The site on this actinomycete acyl carrier protein posed a problem of mixed chemistry. Its helices carry aliphatic side chains interspersed with serines and acidic residues, so a binder had to bury nonpolar surface without stranding the polar groups beside it.

The target sequence: MTTTTVLDELRSMLVQVLDQYGLDDVEITRETSFHDDLGLESIDLVTLGSLLVEHYGEHVNLAAFLAELDIDRVIALTVGDLVDFVIARVA

The starting design, an 86-residue minibinder: LNPRERGNKKEAQEIFEAFYKEAKKFQKEEGKDSKELKELIEKFESLLKRFKKAEDFKEVEELKAQLTGTFDEIFEVIKEIKKANQ

Backbone model:
Amino acid sequence: MTTTTVLDELRSMLVQVLDQYGLDDVEITRETSFHDDLGLESIDLVTLGSLLVEHYGEHVNLAAFLAELDIDRVIALTVGDLVDFVIARVA
Amino acid sequence: LNPRERGNKKEAQEIFEAFYKEAKKFQKEEGKDSKELKELIEKFESLLKRFKKAEDFKEVEELKAQLTGTFDEIFEVIKEIKKANQ
């Protein structure tokens, strides 16, 4: 799996999450912040966690990833951080 | 709960448990003097215990909403504490 492939897949998942808010035109890059740029809240991360397991399998566990981070890093989480996590689990 | 709903609940529970763990860590390390943070974490813990035992779909969804709302409040208090400690 390449960085570009994972980013495209996560972008698709994020579009699904954002579509419920009518925000499906948002530009998503590695530097995009979930909270500050996309306005996502805790419930959205729960939804994203479910999409990750559905797509990649149970070994891509967002809760386990979040447990490795300090709360400050969770607050500042970017799309790129998640891409890197997914690649590490699927590689 | 059908199998899909049970799977979704388990995934949400794991995320909430991770949130709880990190909030407790912050409280112990940087937030011991905040009564507001202490009370919110206690509320979150209580809701999480109820969530773990819930088997009714409506109750699961209601508790999920309350857990996320409570954690968003915790998040705001944590930001305030960090700003005050600068």

Nothing was measured in a lab; every structure and outcome here was computed. Each mutant was made from, and compared with, the best design up to that point, the parent sequence. The starting design had no reliable placement on the target.

As a variant of the parent sequence, the mutant with I15S and F16Y in helix 1 and F75L in helix 3 was a weaker predicted binder. The first two edits added hydroxyls at hydrophobic positions, and the third removed a ring. Neither design docked convincingly, so there were no contacts to explain the result.

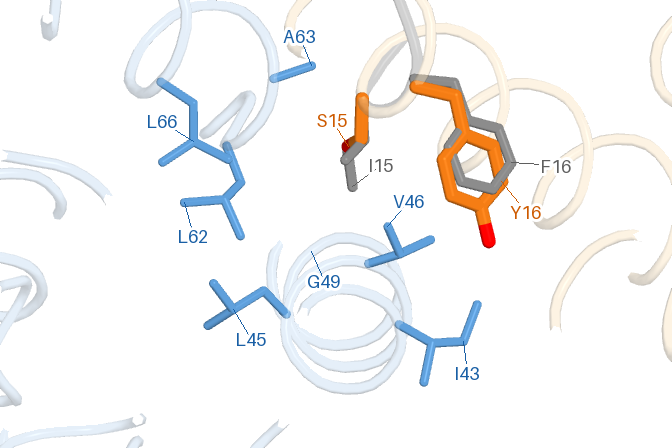
Binder edits I15S and F16Y near target I43, L45, V46 and L62, with old side chains gray, new ones orange and target residues blue. Each close-up shows one of several predicted models, with close polar atoms joined by dashes; the discussion ignores those that don't recur across predictions.

Carrying K25H in helix 1 and T68W in helix 3, the binder was expected to attach less firmly. It had given up a positive charge and taken on a bulky indole, but with its position still uncertain I could blame neither edit.

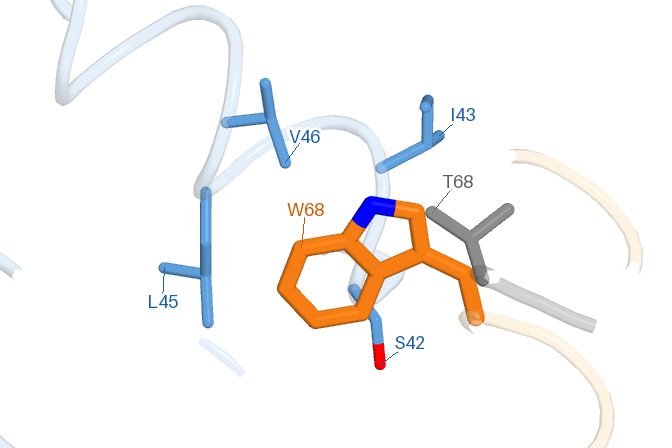
Binder edit T68W beside target S42, I43, L45 and V46.

E22K, a charge reversal in helix 1, tended to leave predicted binding alone. With no settled interface before or after, this said little about what the position needed, and the starting design remained the parent sequence.

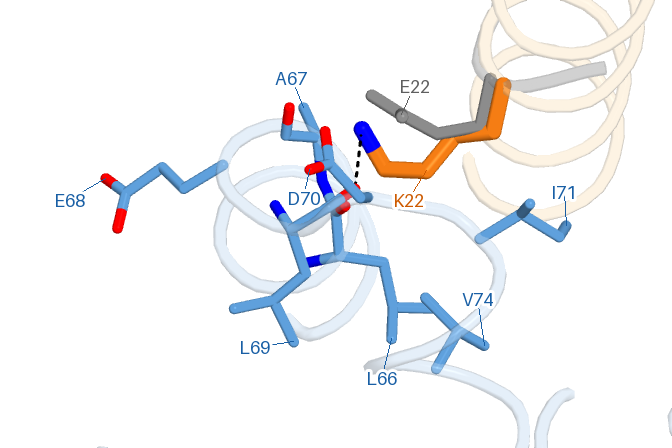
Binder edit E22K near target L66, D70 and I71.

E11I with F75I made for a far better predicted binder, and this mutant became the parent sequence. The complex now took a definite shape. In helix 1, binder I11 lay against target G49, S50 and V53, while in helix 3, binder I75 met the target's own I75. A glycine leaves a shallow hollow on a helix, which plausibly suited isoleucine better than a carboxylate that would have to shed its water. The edits came together, however, so neither could take the credit alone.

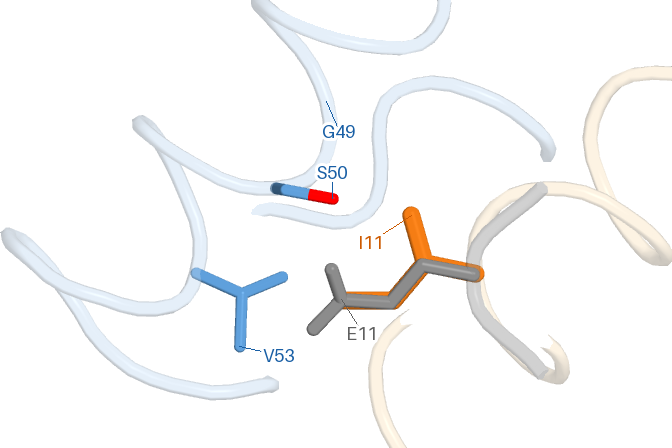
Binder edit E11I against target G49, S50 and V53.

The mutant with E14L and D72H was a far weaker binder in the prediction, and no longer had a dependable pose. In the parent sequence, binder E14 hydrogen-bonded to target N61, and binder D72 to both the backbone and side chain of target S42, despite the like charge of target E41 nearby. Removing both carboxylates may have cost the bonds that held the helices in register.

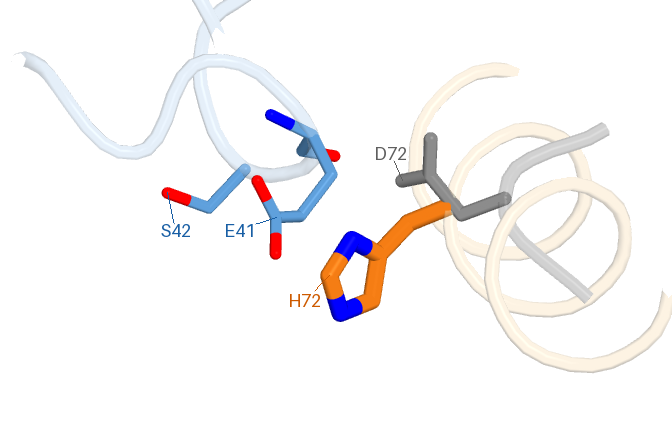
Binder edit D72H beside target E41 and S42.

With N8T, E14M and D72T, the binder was modelled as attaching much less firmly, and its placement again became uncertain. These edits replaced the same two carboxylates along with binder N8, which had hydrogen-bonded to target S50. Threonine can form such bonds too, but perhaps lacked the reach or geometry. The three effects could not be separated.

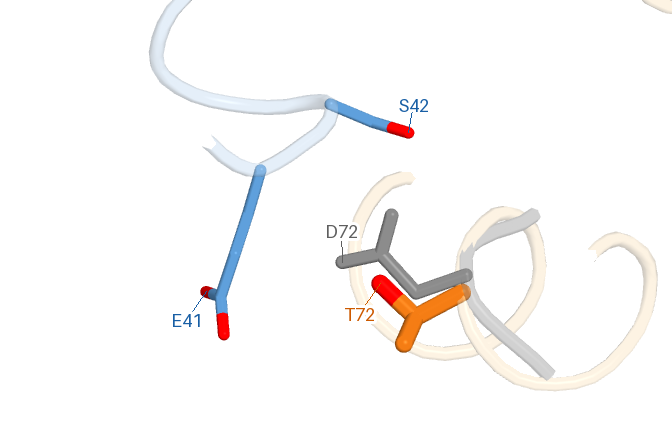
Binder edit D72T, laid onto the earlier design's pose, beside target E41 and S42.

T68A, in helix 3, improved predicted binding and was carried forward. Binder A68 rested on target S42 and I43, just as the threonine had, so the contacts alone did not explain the gain. My inference is that a methyl group fitted this close approach more comfortably than a branched side chain, and alanine also favors a helix.

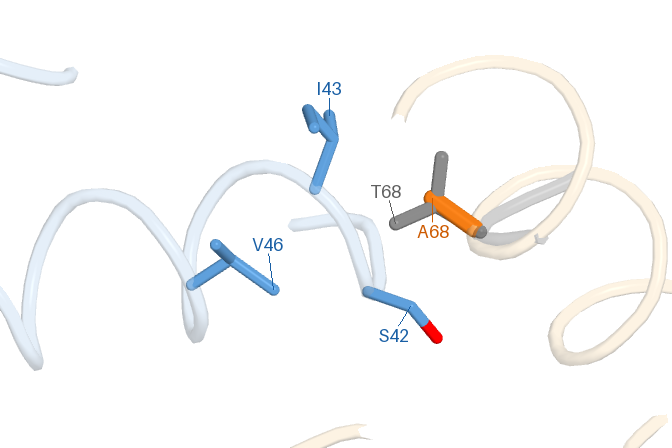
Binder edit T68A near target S42, I43 and V46.

A12L with K25L made for a much worse predicted binder. Binder A12 had only grazed target V46, whereas leucine pressed against it, and replacing binder K25 removed a salt bridge to target D70. Elsewhere, binder I11 and I15 lost target G49 and L62, respectively, while binder F19 and I75 picked up target L66 and I71. The larger residue at 12 may have levered helix 1 out of place, though the missing ion pair could matter as much.

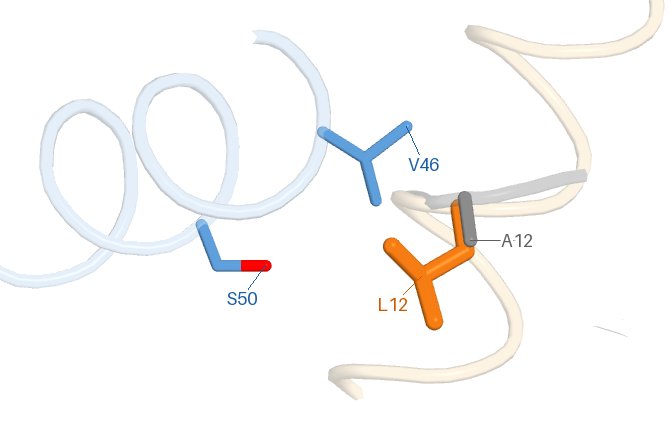
Binder edit A12L near target V46 and S50.

As a single edit to the parent sequence, D72W gave a far weaker predicted binder with no trustworthy pose. Here binder position 72 was isolated. An indole would relieve the repulsion from target E41, but it cannot accept hydrogen bonds from target S42 as aspartate did, and it needs much more room. A need for a compact acceptor would also fit the histidine and threonine mutants.

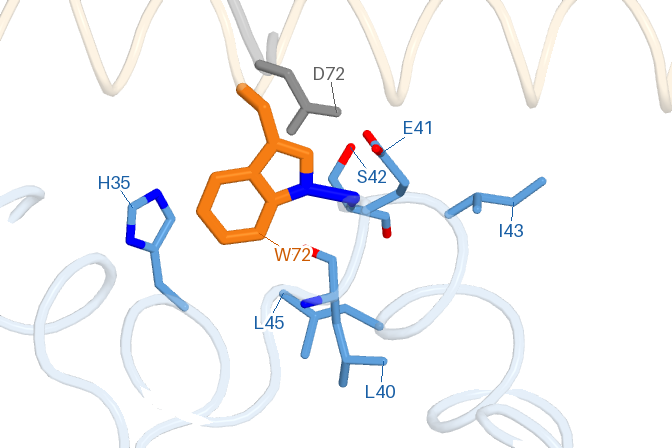
Binder edit D72W among target H35, E41, S42 and I43.

Carrying K28E, the binder was expected to hold on about as firmly as before. Neither side chain at this helix 1 position made lasting contact with the target, which probably explains why reversing the charge mattered so little. The edit was not kept.

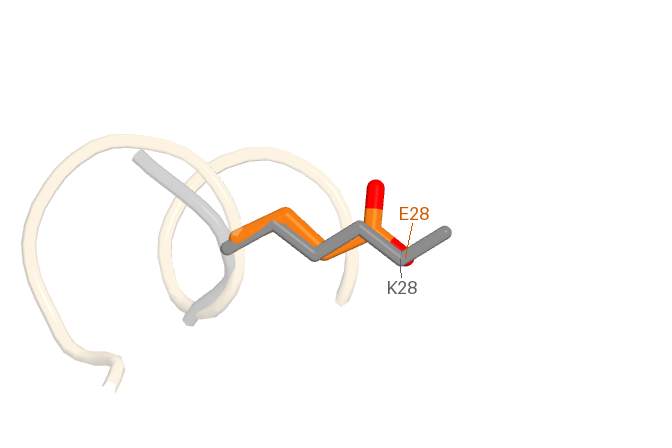
Binder edit K28E, with no target residue close enough to draw.

I15L with A18W worsened predicted binding greatly. Binder L15 kept the isoleucine's partners, target V46, L62 and A63. Binder A18 had sat on target A63 and A67, whereas tryptophan spread over target L66, A67 and V74 and hydrogen-bonded to the L66 backbone. Binder I75 gained target I71, but binder F19 left target S42 and binder F26 left target I71. I suspect the indole made its contacts at its neighbors' expense, although the altered branching at 15 may have contributed.

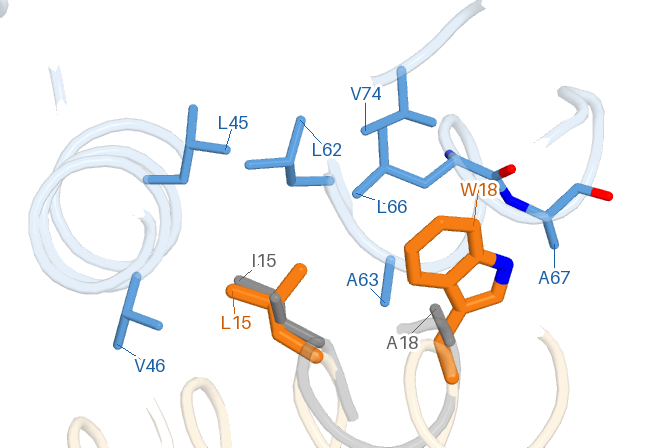
Binder edits I15L and A18W near target V46, L62, A63, L66, A67 and V74.

Together, R4I, E22I and K79A made for a better predicted binder, which became the parent sequence. Binder E22 had lain against target D70, acid beside acid, whereas isoleucine settled on the hydrophobic target residues L66 and I71. Binder K64 also gained contact with target V46. The other edits gave up a salt bridge from binder R4 to target E54 and a hydrogen bond from binder K79 to target H35, with no steady contact in their place. That pointed to position 22 without proving it.

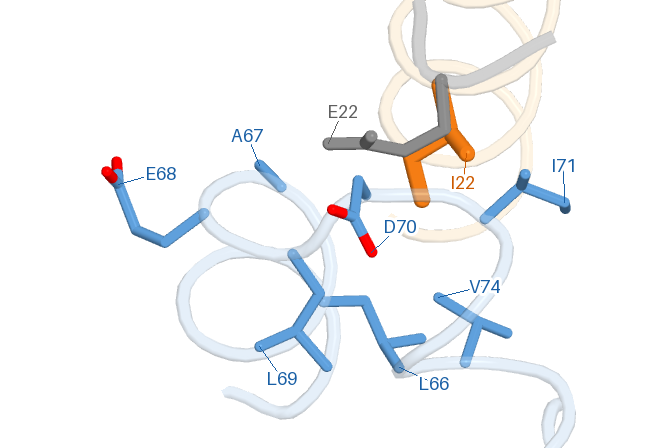
Binder edit E22I near target L66, D70 and I71.

The reverse edit on its own, I22E, gave a weaker predicted binder than the parent sequence. The carboxylate was again close to target D70, the packing on target L66 and I71 disappeared, and binder K64 lost target V46. This isolated a contribution from I22, probably through both covering nonpolar surface and avoiding repulsion.

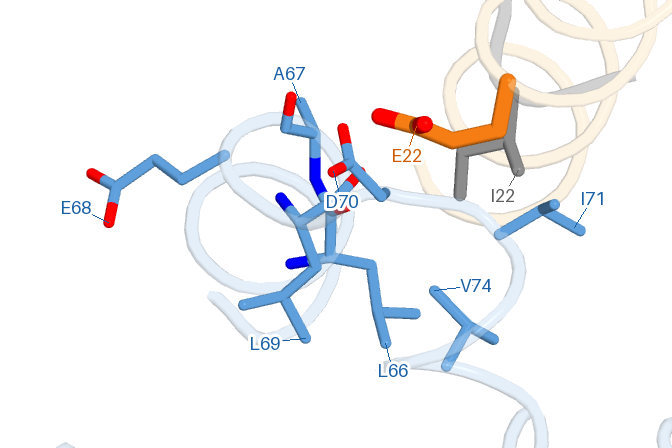
Binder edit I22E near target L66, D70 and I71.

With A18E, I22L and I75K, the binder was predicted to attach with about equal firmness, so the parent sequence stood. Binder E18 added target L66 to the alanine's contacts, and binder L22 touched target D70 and I71 instead of L66 and I71. Binder K75 still lay along target I75 and also hydrogen-bonded to target S42. Binder F19 and D72 gained packing on target L66 and S42, respectively. Flexible charged side chains can apparently lend their methylenes to this surface, though gains and losses may have cancelled.

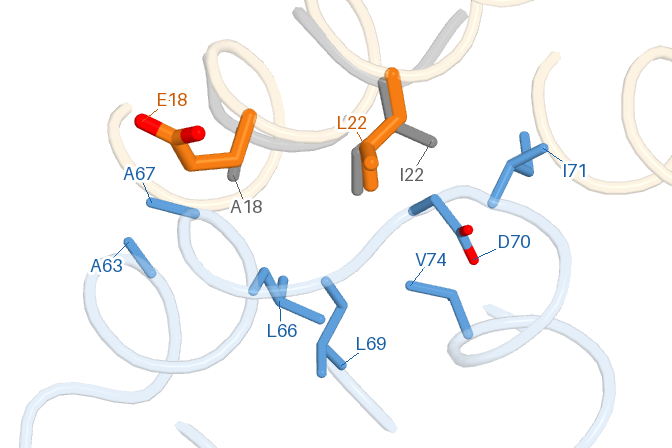
Binder edits I22L and A18E near target A63, L66, A67, D70 and I71.

The combination of E14I, I22W and D72Q sharply worsened predicted binding and left no convincing pose. It replaced the binder's hydrogen-bond partners for target N61 and S42, and put a large ring where isoleucine had fitted against target L66 and I71. The result matched the other mutants lacking binder D72, but could not be assigned to that edit alone.

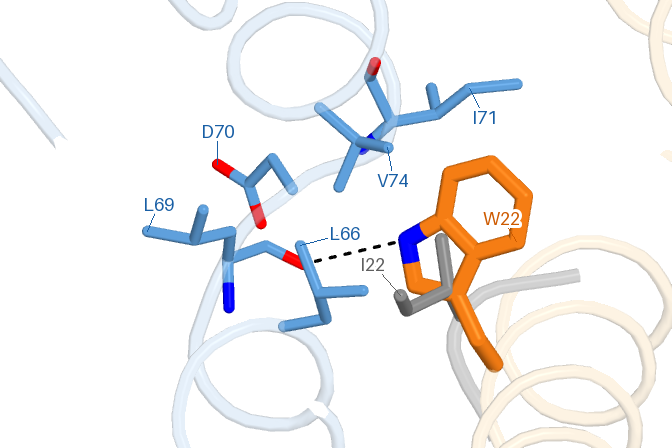
Binder edit I22W near target L66, D70, I71 and V74.

F16N with I75F made for a worse binder in the prediction. Binder F16 had covered target V46, which asparagine scarcely reached. Binder F75 kept target I75 and added target H35 and I71, and binder A18 gained target L66, yet binder K64 and A68 lost target V46 and S42, respectively. Either uncovering the valine or nudging helix 3 with a larger ring could account for the decline.

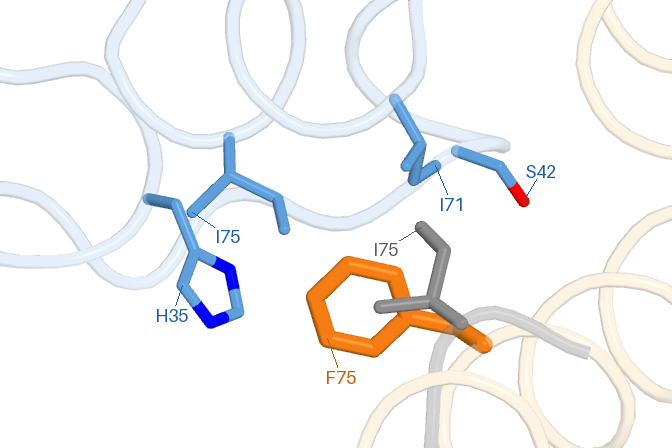
Binder edit I75F among target H35, S42, I71 and I75.

The mutant with K64Y and A68T was a weaker predicted binder. Tyrosine lay on target I43 and V46 as the lysine had. Binder T68 kept target I43 but exchanged packing on target S42 for a backbone hydrogen bond, and binder L1 reached target Q16, V17 and Q20. The decline agreed with the earlier preference for alanine at 68, although the tyrosine's share was unknown.

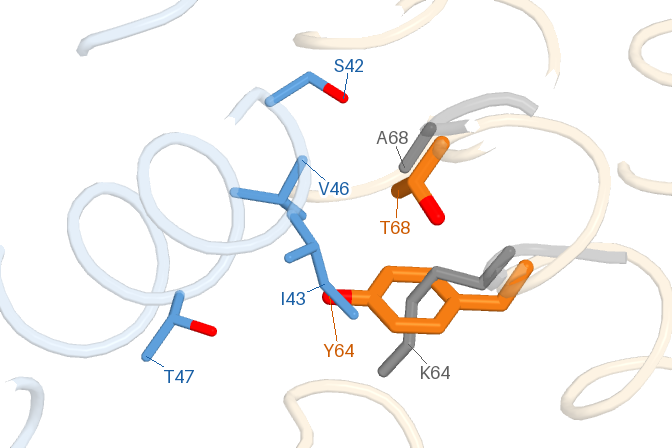
Binder edits K64Y and A68T near target S42, I43, V46 and T47.

Carrying K82Q in helix 3, the binder was expected to attach about as firmly, and the edit was not kept. Binder K82 had leaned on target D72 and formed a salt bridge with it, while glutamine hydrogen-bonded to the same residue. A neutral donor seemed sufficient there.

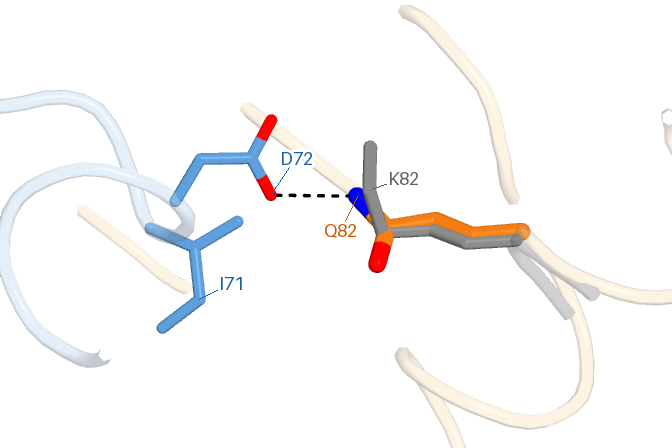
Binder edit K82Q beside target I71 and D72.

The best design overall was the mutant that added R4I, E22I and K79A to the earlier E11I, F75I and T68A. It ranked far above the start in predicted binding, with a confidently modelled interface.

Its sequence: LNPIERGNKKIAQEIFEAFYKIAKKFQKEEGKDSKELKELIEKFESLLKRFKKAEDFKEVEELKAQLAGTFDEIIEVIAEIKKANQ

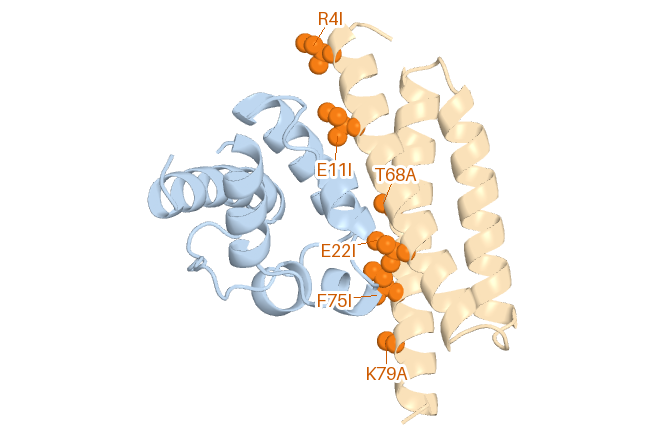
The final complex, with the target pale blue, the binder pale orange and side chains that differ from the start as orange spheres.

Against this target, the predictions favored a hydrophobic stripe along binder helix 1: I11 over target G49, S50 and V53, I15 and F16 around target V46, F19 on target S42 and L45, and I22 and F26 by target I71. Binder position 22 did better with a medium aliphatic side chain than with an acid beside target D70. On helix 3, they favored a small alanine at 68 against target S42 and I43, with binder I75 and I78 covering target I75 and I71.

Among the polar contacts, the strongest case was for aspartate at binder 72, bonded to target S42, since every mutant that replaced it lost its pose. Binder N8 and E14, bonded to target S50 and N61, seemed worth keeping, though neither was changed alone, and binder 82 accepted lysine or glutamine. The predictions argued against stripping out those hydrogen bonds and, on the less certain evidence of combined edits, against leucine at binder 12, tryptophan at 18, or giving up F16 or K25.